Antibody Fv variants against bacterial ribosome hibernation promoting factor

The site on bacterial ribosome hibernation promoting factor posed a mixed chemical problem. Hydrophobic side chains lay among acidic and basic ones, largely on helices and loops, so an antibody had to cover nonpolar surface while accommodating the charges around it. All structures and binding outcomes here were computed predictions, and none was measured.

Target sequence: MKINFSFRHMDSSEAIKNHVSAKLQRLERFEDQEMAIDTTFSVVKFQKTAEFRVSGANGTFLQTETREDLFEAIDVAIDKLDRQLSRAKAKRKHHKGNQAATPHEIG

Starting Fv: VH: QVQLVQSGAEVKKPGASVKVSCKGSGYTSRDAIIHWVRQAPGQRLEWIGEIFRYNGVTKYNQKFKGRVTLTVDISASTAYMELSSLRSEDTAVYYCARQEVISNNTIWGQGTLVTVSS VL: DVVMTQSPLSLPVTPGEPASISCRSSQSLLDSDGNNLLNWYLQKPGQSPQLLIYGASNRASGVPDRFSGSGSGTDFTLKISRVEAEDVGVYYCMQSLQIPHTFGQGTKVEIK

Backbone model:
């Protein structure tokens, strides 16, 4: 798993990097170790946004969340990303005997 | 305005434990790290450890391995440091400090004198 | 542990004149993003420490612009462009790159 961090309108943060890295470790169970994740964190007034873009052999998945507390936005986005990847994996297993599964929708 | 108010001075015997509280007011965000730092008489500041209010994750100075426990009670806006197996060398003023993760704004409690004597 | 060494340990100053404090670390304080994880604190007489500078050069909120930090890697400097009577106290540098975080010995600044 390769994780890239981008910080916009805010300084980089070890607390953010450590939290995100720990939470993202579980996503390895959905793909080989070729998964790449681009993370972006930003602040505009009272709103903190966390964006996660997963790129791998099974397509691209995106989740974005905005909260007044950044770490809440991070956790909600990663939880949704986990569910999205889980559903995509279940779809591939369900259609295994028919033909190659199509890349699934982001959302 | 954010304030940190620590519990009062303590006098302990060697081998006892002490639990210092650090109550926050004026801001409730969990995107903050609580640091614990002590200062023995005439000595430099010494970092004890930290706890992230959001998830309770801790990091400790290995010097205190097994003797220090950091906790938070989010609903009470209070952080705690418990130091066990006290020695005379643990006599110091103990500070808590709250660091906002995004802004790096940091405020300090007033300090708690812990005296360990027989 | 990363050893932090301050110079001088005692700094008598005349109000209105500049002051400079050096801090040296036993290893580089640059993180993988090129940030220097070095802070400066002031502990005024009878008070708790207060953050002055974070990341080697960023002034904390509410800190007067007469305070400035500089340096990179292992050598860092805190400057006060014109010392005021309220600036007396003990100044500490601290590194936050490695666990445990470690402080310098302190520099006592006082009016001569």
């Amino acid at each position: 798993m390769k994780i890239n961090f981008s910080f916009r309108h805010m300084d980089s943060s070890e607390a953010i990097k450590n939290h995100v890295s720990a939470k993202l470790q579980r996503l390895e169970r959905f793909e080989d170790q070729e998964m790449a994740i681009d993370t972006t964190f930003s602040v505009v007034k009272f709103q903190k946004t966390a964006e996660f873009r997963v790129s791998g052999a099974n397509g691209t998945f995106l989740q974005t969340e905005t909260r007044e507390d950044l770490f809440e936005a991070i956790d909600v986005a990663i939880d949704k990303l986990d569910r999205q990847l889980s559903r995509a994996k279940a779809k591939r297993k369900h259609h295994k005997g028919n033909q190659a599964a199509t890349p699934h929708e982001i959302g | 305005q954010v304030q940190l108010v620590q519990s009062g001075a303590e006098v302990k015997k060697p081998g006892a434990s002490v639990k210092v509280s650090c109550k926050g007011s004026g801001y409730t965000s969990r995107d903050a790290i609580i640091h614990w730092v002590r200062q023995a008489p005439g000595q430099r500041l010494e970092w004890i450890g930290e706890i992230f209010r959001y998830n309770g994750v801790t990091k400790y100075n290995q010097k205190f391995k097994g003797r220090v426990t950091l906790t938070v009670d989010i609903s009470a806006s209070t952080a705690y440091m418990e130091l066990s197996s006290l020695r005379s060398e643990d006599t110091a003023v103990y500070y808590c400090a709250r660091q906002e993760v995004i802004s790096n704004n940091t405020i300090w409690g007033q300090g708690t004198l812990v005296t360990v004597s027989s | 542990d990363v050893v932090m060494t301050q110079s001088p340990l005692s700094l008598p100053v005349t109000p209105g004149e500049p002051a400079s404090i050096s801090c040296r670390s036993s290893q580089s304080l640059l993180d993988s993003d090129g940030n220097n994880l070095l802070n400066w604190y002031l502990q005024k007489p009878g008070q708790s420490p207060q953050l002055l500078i974070y990341g080697a050069s960023n002034r904390a909120s509410g800190v007067p612009d007469r305070f400035s930090g500089s340096g990179s890697g292992t050598d860092f400097t805190l400057k006060i462009s014109r010392v005021e009577a309220e600036d007396v106290g003990v100044y500490y540098c601290m590194q936050s790159l490695q666990i445990p975080h470690t402080f310098g010995q302190g520099t006592k600044v006082e009016i001569k």

Residues were numbered sequentially along each chain, and antibody residues are labelled heavy or light. Each candidate was made from and compared with the parent sequence, the best design up to that point.

The first candidate, with lysine in place of both heavy Asp31 and heavy Tyr54 and tryptophan in place of light Asp33, was expected to be a much weaker binder. In CDR-H1, heavy Asp31 had rested against target Asp69 and Phe71 and hydrogen-bonded to the Leu70 backbone. In CDR-H2, heavy Tyr54 had covered target His19, Phe71 and Asp75, bonding to Asp75 and the Phe71 backbone. In CDR-L1, light Asp33 had formed a salt bridge with target Lys17. The candidate could not be placed reliably, and no single mutation could be blamed.

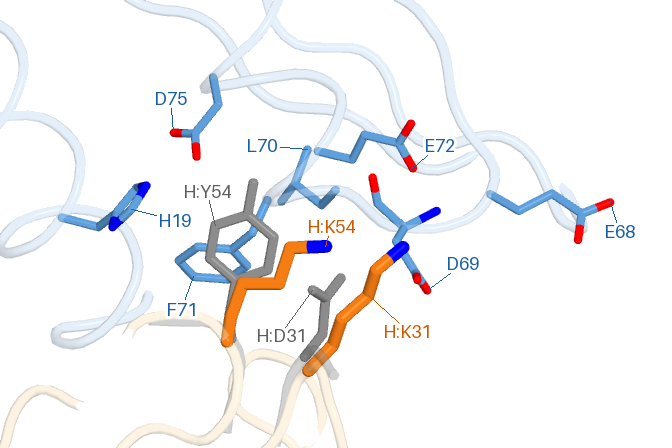
Lysine in place of heavy Asp31 and Tyr54, overlaid on the parent pose, with old side chains gray, new ones orange and target residues, including Asp69, Phe71 and Asp75, blue. The close-ups each come from a single predicted structure, whose polar contacts are dashed; some don't hold up in repeat predictions, and the text doesn't count them.

Tyrosine in place of heavy Asp31 was predicted to impair binding severely. No dependable complex emerged, but the ring may have been too bulky for the spot where aspartate had met the target Leu70 backbone.

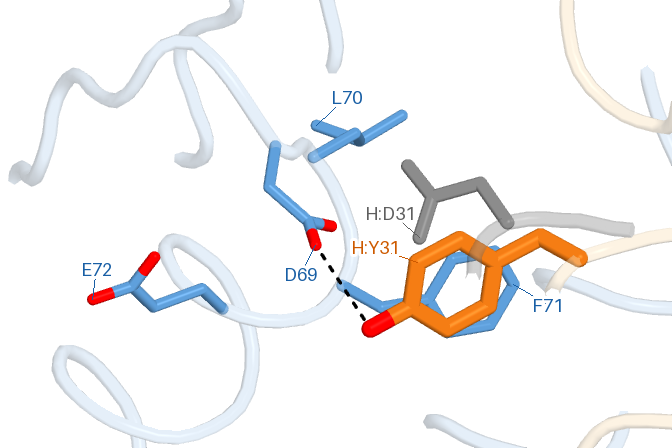
Tyrosine in place of heavy Asp31, beside target Asp69, Leu70 and Phe71.

Combining tyrosine in place of heavy Asp31, leucine in place of heavy Ile33 and phenylalanine in place of heavy Lys59 was predicted to weaken binding greatly. Heavy Ile33 and Lys59 had only grazed target Ala15 and Asn18, respectively. The new arrangement was uncertain, and the tyrosine alone could have accounted for the result.

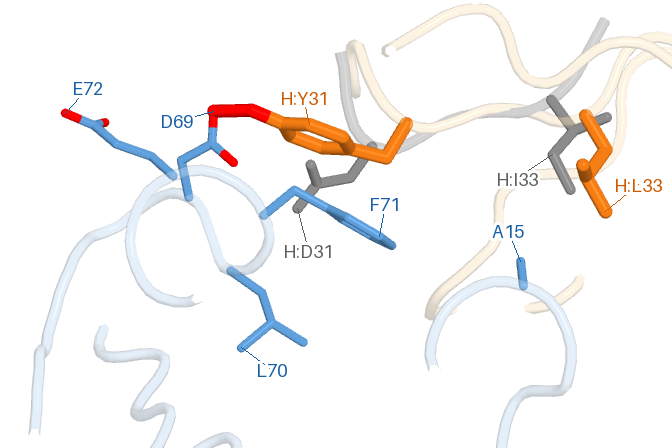
Tyrosine in place of heavy Asp31 and leucine in place of heavy Ile33, with target Ala15, Asp69 and Phe71.

With serine in place of heavy Val101, the Fv was expected to be a far weaker binder. This CDR-H3 valine had nestled against target Ala15, Ile16 and Phe71. A small polar side chain probably covered that hydrophobic patch poorly, although no trustworthy pose showed it.

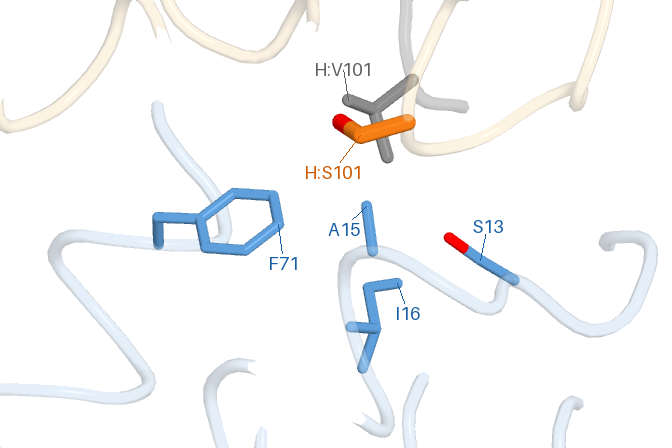
Serine in place of heavy Val101, near target Ala15, Ile16 and Phe71.

Methionine in place of heavy Asp31 was predicted to weaken binding sharply, and its contacts were unresolved. Removing the negative charge beside target Asp69 apparently did not make up for losing the aspartate's polar contact with the target backbone.

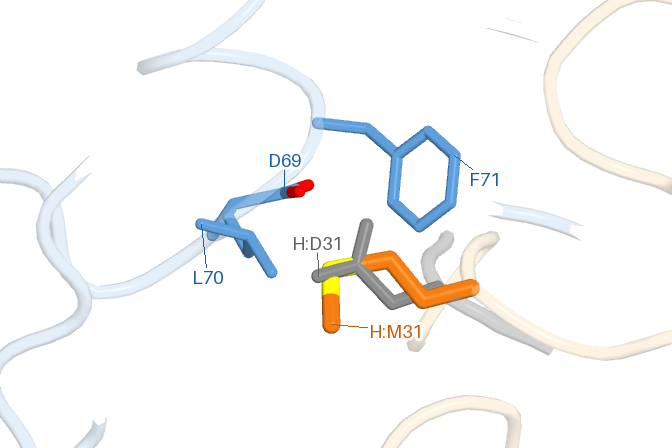
Methionine in place of heavy Asp31, with target Asp69, Leu70 and Phe71.

Asparagine in place of light Asp31 was predicted to improve binding. The CDR-L1 aspartate had sat close to the like charge of target Glu14, whereas the similarly sized neutral amide hydrogen-bonded to it, plausibly turning repulsion into attraction. Light Leu37 also settled against target Glu14, and light Tyr54, in the framework, bonded to target Asp11. Meanwhile, light Asp33 came near target Glu14, and heavy Ser29 lost its bond to target Asp69. The mutation was carried forward.

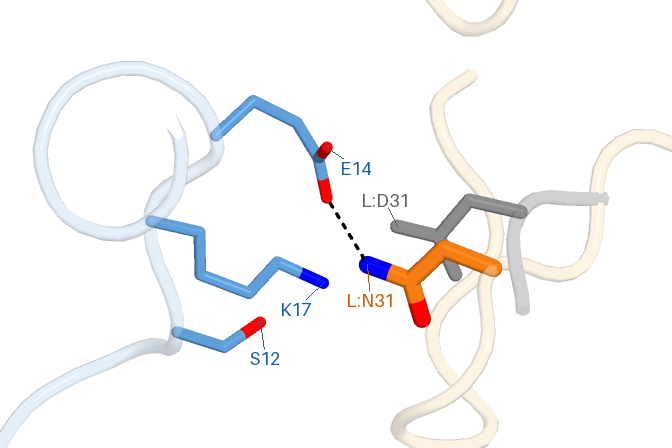
Asparagine in place of light Asp31, with target Ser12, Glu14 and Lys17.

A candidate with phenylalanine in place of heavy Tyr54, proline in place of heavy Val101 and arginine in place of light Asp33 was expected to be a much weaker binder. It removed the hydroxyl suited to target Asp75, constrained the CDR-H3 backbone and reversed the charge facing target Lys17. These effects could not be separated, and the binding geometry was uncertain.

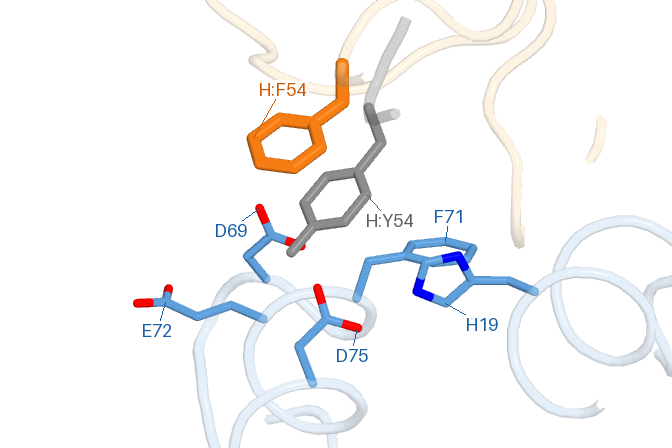
Phenylalanine in place of heavy Tyr54, overlaid on the parent pose near target His19, Phe71 and Asp75.

Tyrosine in place of heavy Asp31, now on the updated parent sequence, was predicted to impair binding greatly. The ring kept the aspartate's contact with target Phe71 and both touched and hydrogen-bonded to Asp69, while heavy Ile33 met target Ala15. However, heavy Tyr54 lost its bond to the target Phe71 backbone, and heavy Ile102 parted from target Lys48. The larger residue seemed to gain contacts at its neighbours' expense.

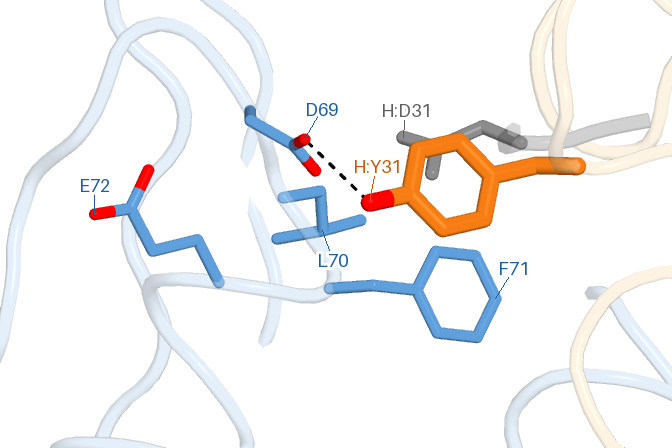
Tyrosine in place of heavy Asp31, alongside target Asp69, Phe71 and Glu72.

Tyrosine in place of light Leu37 was predicted to weaken binding. Both side chains lay against target Glu14. Heavy Ser29 and Asp31 gained contacts with target Asp69, and heavy Arg30 paired with target Glu72, while heavy Asn55 lost its bond to target His19. These shifts did not clearly explain the result.

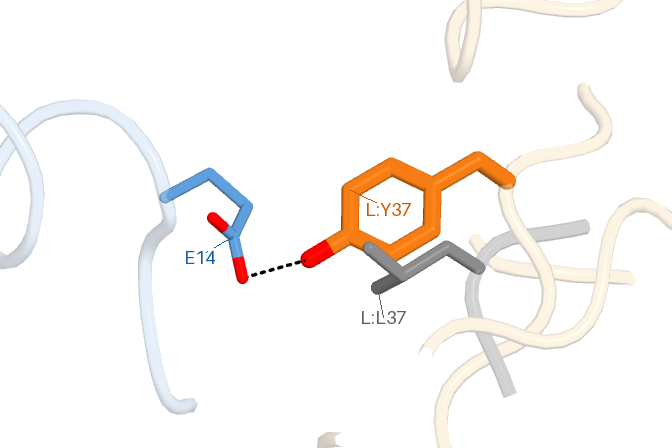
Tyrosine in place of light Leu37, beside target Glu14.

Lysine in place of heavy Asn104 was predicted to strengthen binding. The CDR-H3 asparagine had only brushed target Asp11, whereas lysine hydrogen-bonded to the target Ser12 backbone, probably thanks to its longer reach. It became part of the parent sequence.

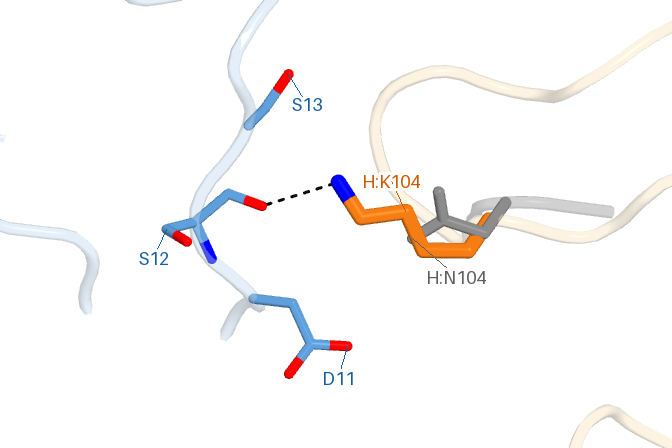
Lysine in place of heavy Asn104, with target Asp11, Ser12 and Ser13.

Together, lysine in place of heavy Arg30, asparagine in place of heavy Lys104 and asparagine in place of light Asp33 were predicted to impair binding severely. Heavy position 30 stayed at the fringe of target Asp69, and light Asn33 traded the salt bridge for hydrogen bonds to target Glu14 and Lys17. Heavy Asp31 regained contacts with target Asp69 and Leu70, but the bonds from heavy Lys104 to target Ser12 and from heavy Asn55 to target His19 disappeared. Undoing the previous mutation probably contributed.

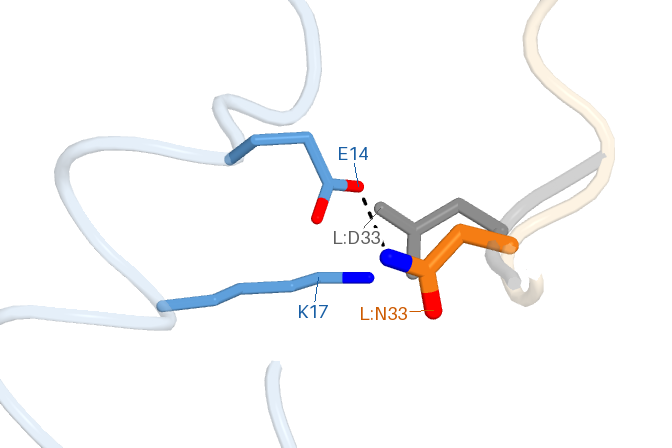
Asparagine in place of light Asp33 near target Glu14 and Lys17, with the parent overlaid on the new pose.

With tyrosine in place of heavy Phe52, the Fv was expected to be a far weaker binder. The phenylalanine had leaned on target Phe71, but tyrosine met Ala15 instead. Heavy Tyr54 lost its packing with target His19 and its bonds to Asp75 and the Phe71 backbone, although heavy Asp31 gained contacts with target Asp69 and Leu70. The added hydroxyl appeared to unsettle CDR-H2.

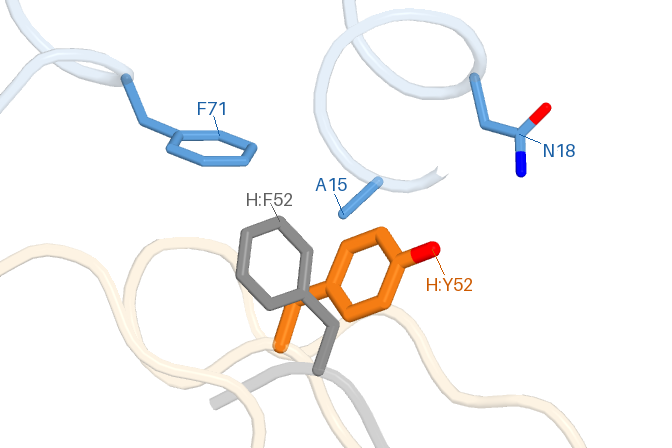
Tyrosine in place of heavy Phe52, near target Ala15, Asn18 and Phe71.

Threonine in place of heavy Lys104 was predicted to weaken binding. Like asparagine, it seemed too short to reach the target Ser12 backbone, and it made no lasting contact. Heavy Ile102 also lost touch with target Val43.

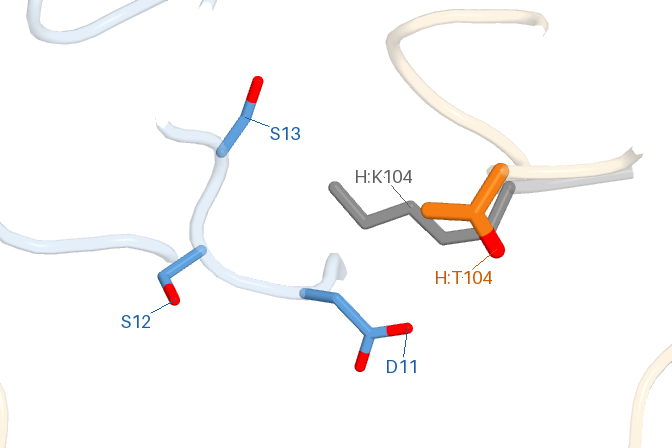
Threonine in place of heavy Lys104, with target Asp11, Ser12 and Ser13.

A candidate with glutamate in place of heavy Asp31, leucine in place of heavy Arg53 and serine in place of heavy Asn55 was expected to be a stronger binder. Glutamate stayed beside target Asp69 and Phe71, while adding a salt bridge to Lys48 and bonding to the Leu70 backbone. Heavy position 53 had no consistent target contact before or after, and heavy Ser55 gave up the bond to target His19. Heavy Tyr54 gained contact with target Asp69. The longer acid offered a plausible explanation, but was never tested alone. All three mutations were carried forward.

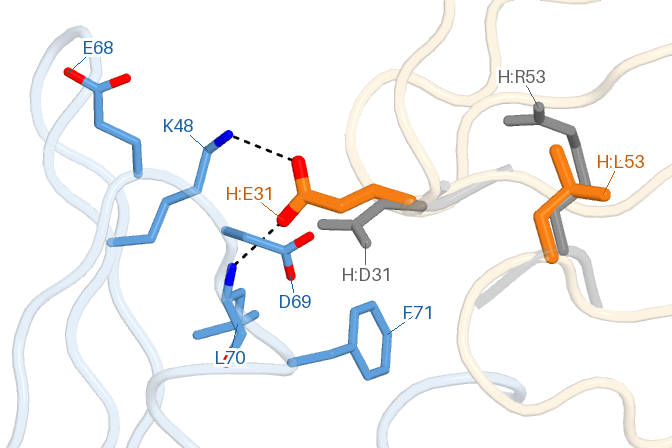
Glutamate in place of heavy Asp31 and leucine in place of heavy Arg53, with target Lys48, Asp69, Leu70 and Phe71.

Glycine in place of light Asp33 was predicted to leave binding about the same. Losing the salt bridge to target Lys17 may have been offset by relief of repulsion from Glu14. Light Tyr54 gained packing with target Asp11, while heavy Glu31 lost packing with target Lys48. The parent sequence was retained.

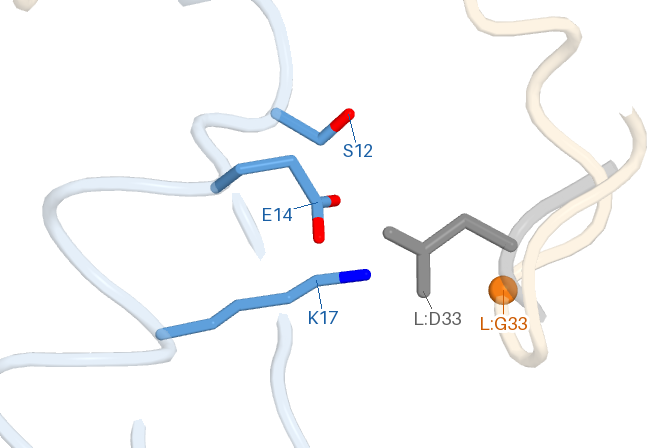
Glycine in place of light Asp33, near target Ser12, Glu14 and Lys17.

Histidine in place of heavy Tyr54, glycine in place of heavy Ser55 and valine in place of light Leu37 were jointly predicted to impair binding. Histidine still touched target Phe71 and bonded to Asp75, but lacked the tyrosine's backbone bond and broad coverage. Glycine made no persistent contact, and valine remained against target Glu14. Light Ser32 gained a bond to target Lys17, and light Tyr54 packed against target Asp11. The smaller ring was a possible cause, though not an isolated one.

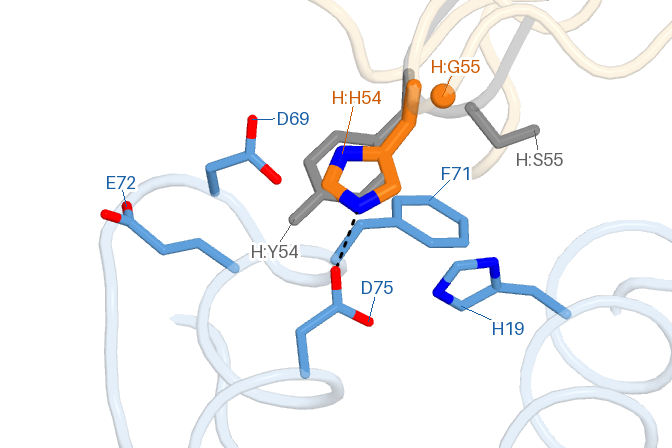
Histidine in place of heavy Tyr54 and glycine in place of heavy Ser55, with target His19, Phe71 and Asp75.

With tyrosine in place of light Ser32, the Fv was expected to be a weaker binder. The CDR-L1 serine had scarcely reached target Lys17 and the ring found no stable partner, so the contacts left this outcome unexplained.

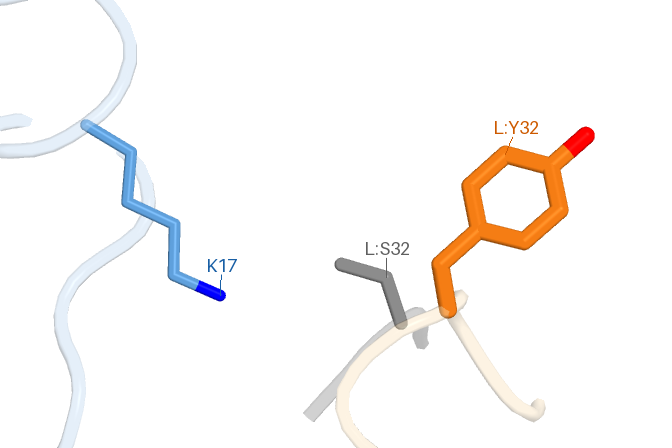
Tyrosine in place of light Ser32, with target Lys17.

The best design overall carried heavy Glu31, Leu53, Ser55 and Lys104 together with light Asn31. Its interface was modelled with confidence, and it was expected to be a much stronger binder than the starting Fv.

Final Fv: VH: QVQLVQSGAEVKKPGASVKVSCKGSGYTSREAIIHWVRQAPGQRLEWIGEIFLYSGVTKYNQKFKGRVTLTVDISASTAYMELSSLRSEDTAVYYCARQEVISKNTIWGQGTLVTVSS VL: DVVMTQSPLSLPVTPGEPASISCRSSQSLLNSDGNNLLNWYLQKPGQSPQLLIYGASNRASGVPDRFSGSGSGTDFTLKISRVEAEDVGVYYCMQSLQIPHTFGQGTKVEIK

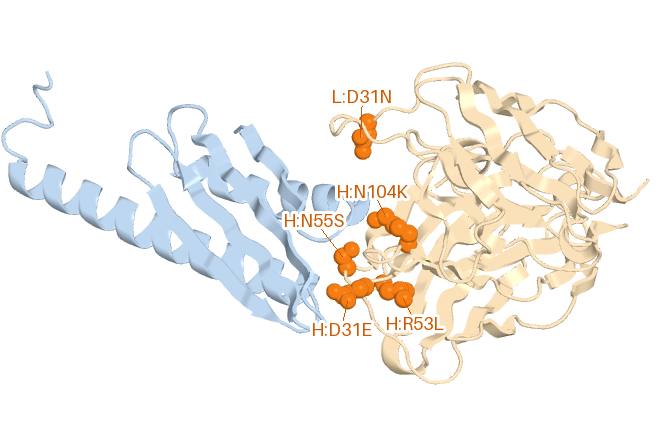
The whole final complex, with the target pale blue, the antibody pale orange and side chains differing from the start as orange spheres.

The predictions favored a hydrophobic centre around target Phe71, built from heavy Phe52, Tyr54 and Val101, with the tyrosine also bonding to target Asp75. Heavy Ile102, never varied, covered target Met10, Val43, Lys48 and Leu70. Around this centre, they favored an acid at heavy 31, where glutamate reached target Lys48, a long hydrogen-bond donor at heavy 104 for the target Ser12 backbone, and a neutral amide at light 31 facing target Glu14. The salt bridge from light Asp33 appeared dispensable. They argued against tyrosine or methionine at heavy 31, an added hydroxyl at heavy 52, serine at heavy 101, short side chains at heavy 104, and tyrosine at light 32 or 37.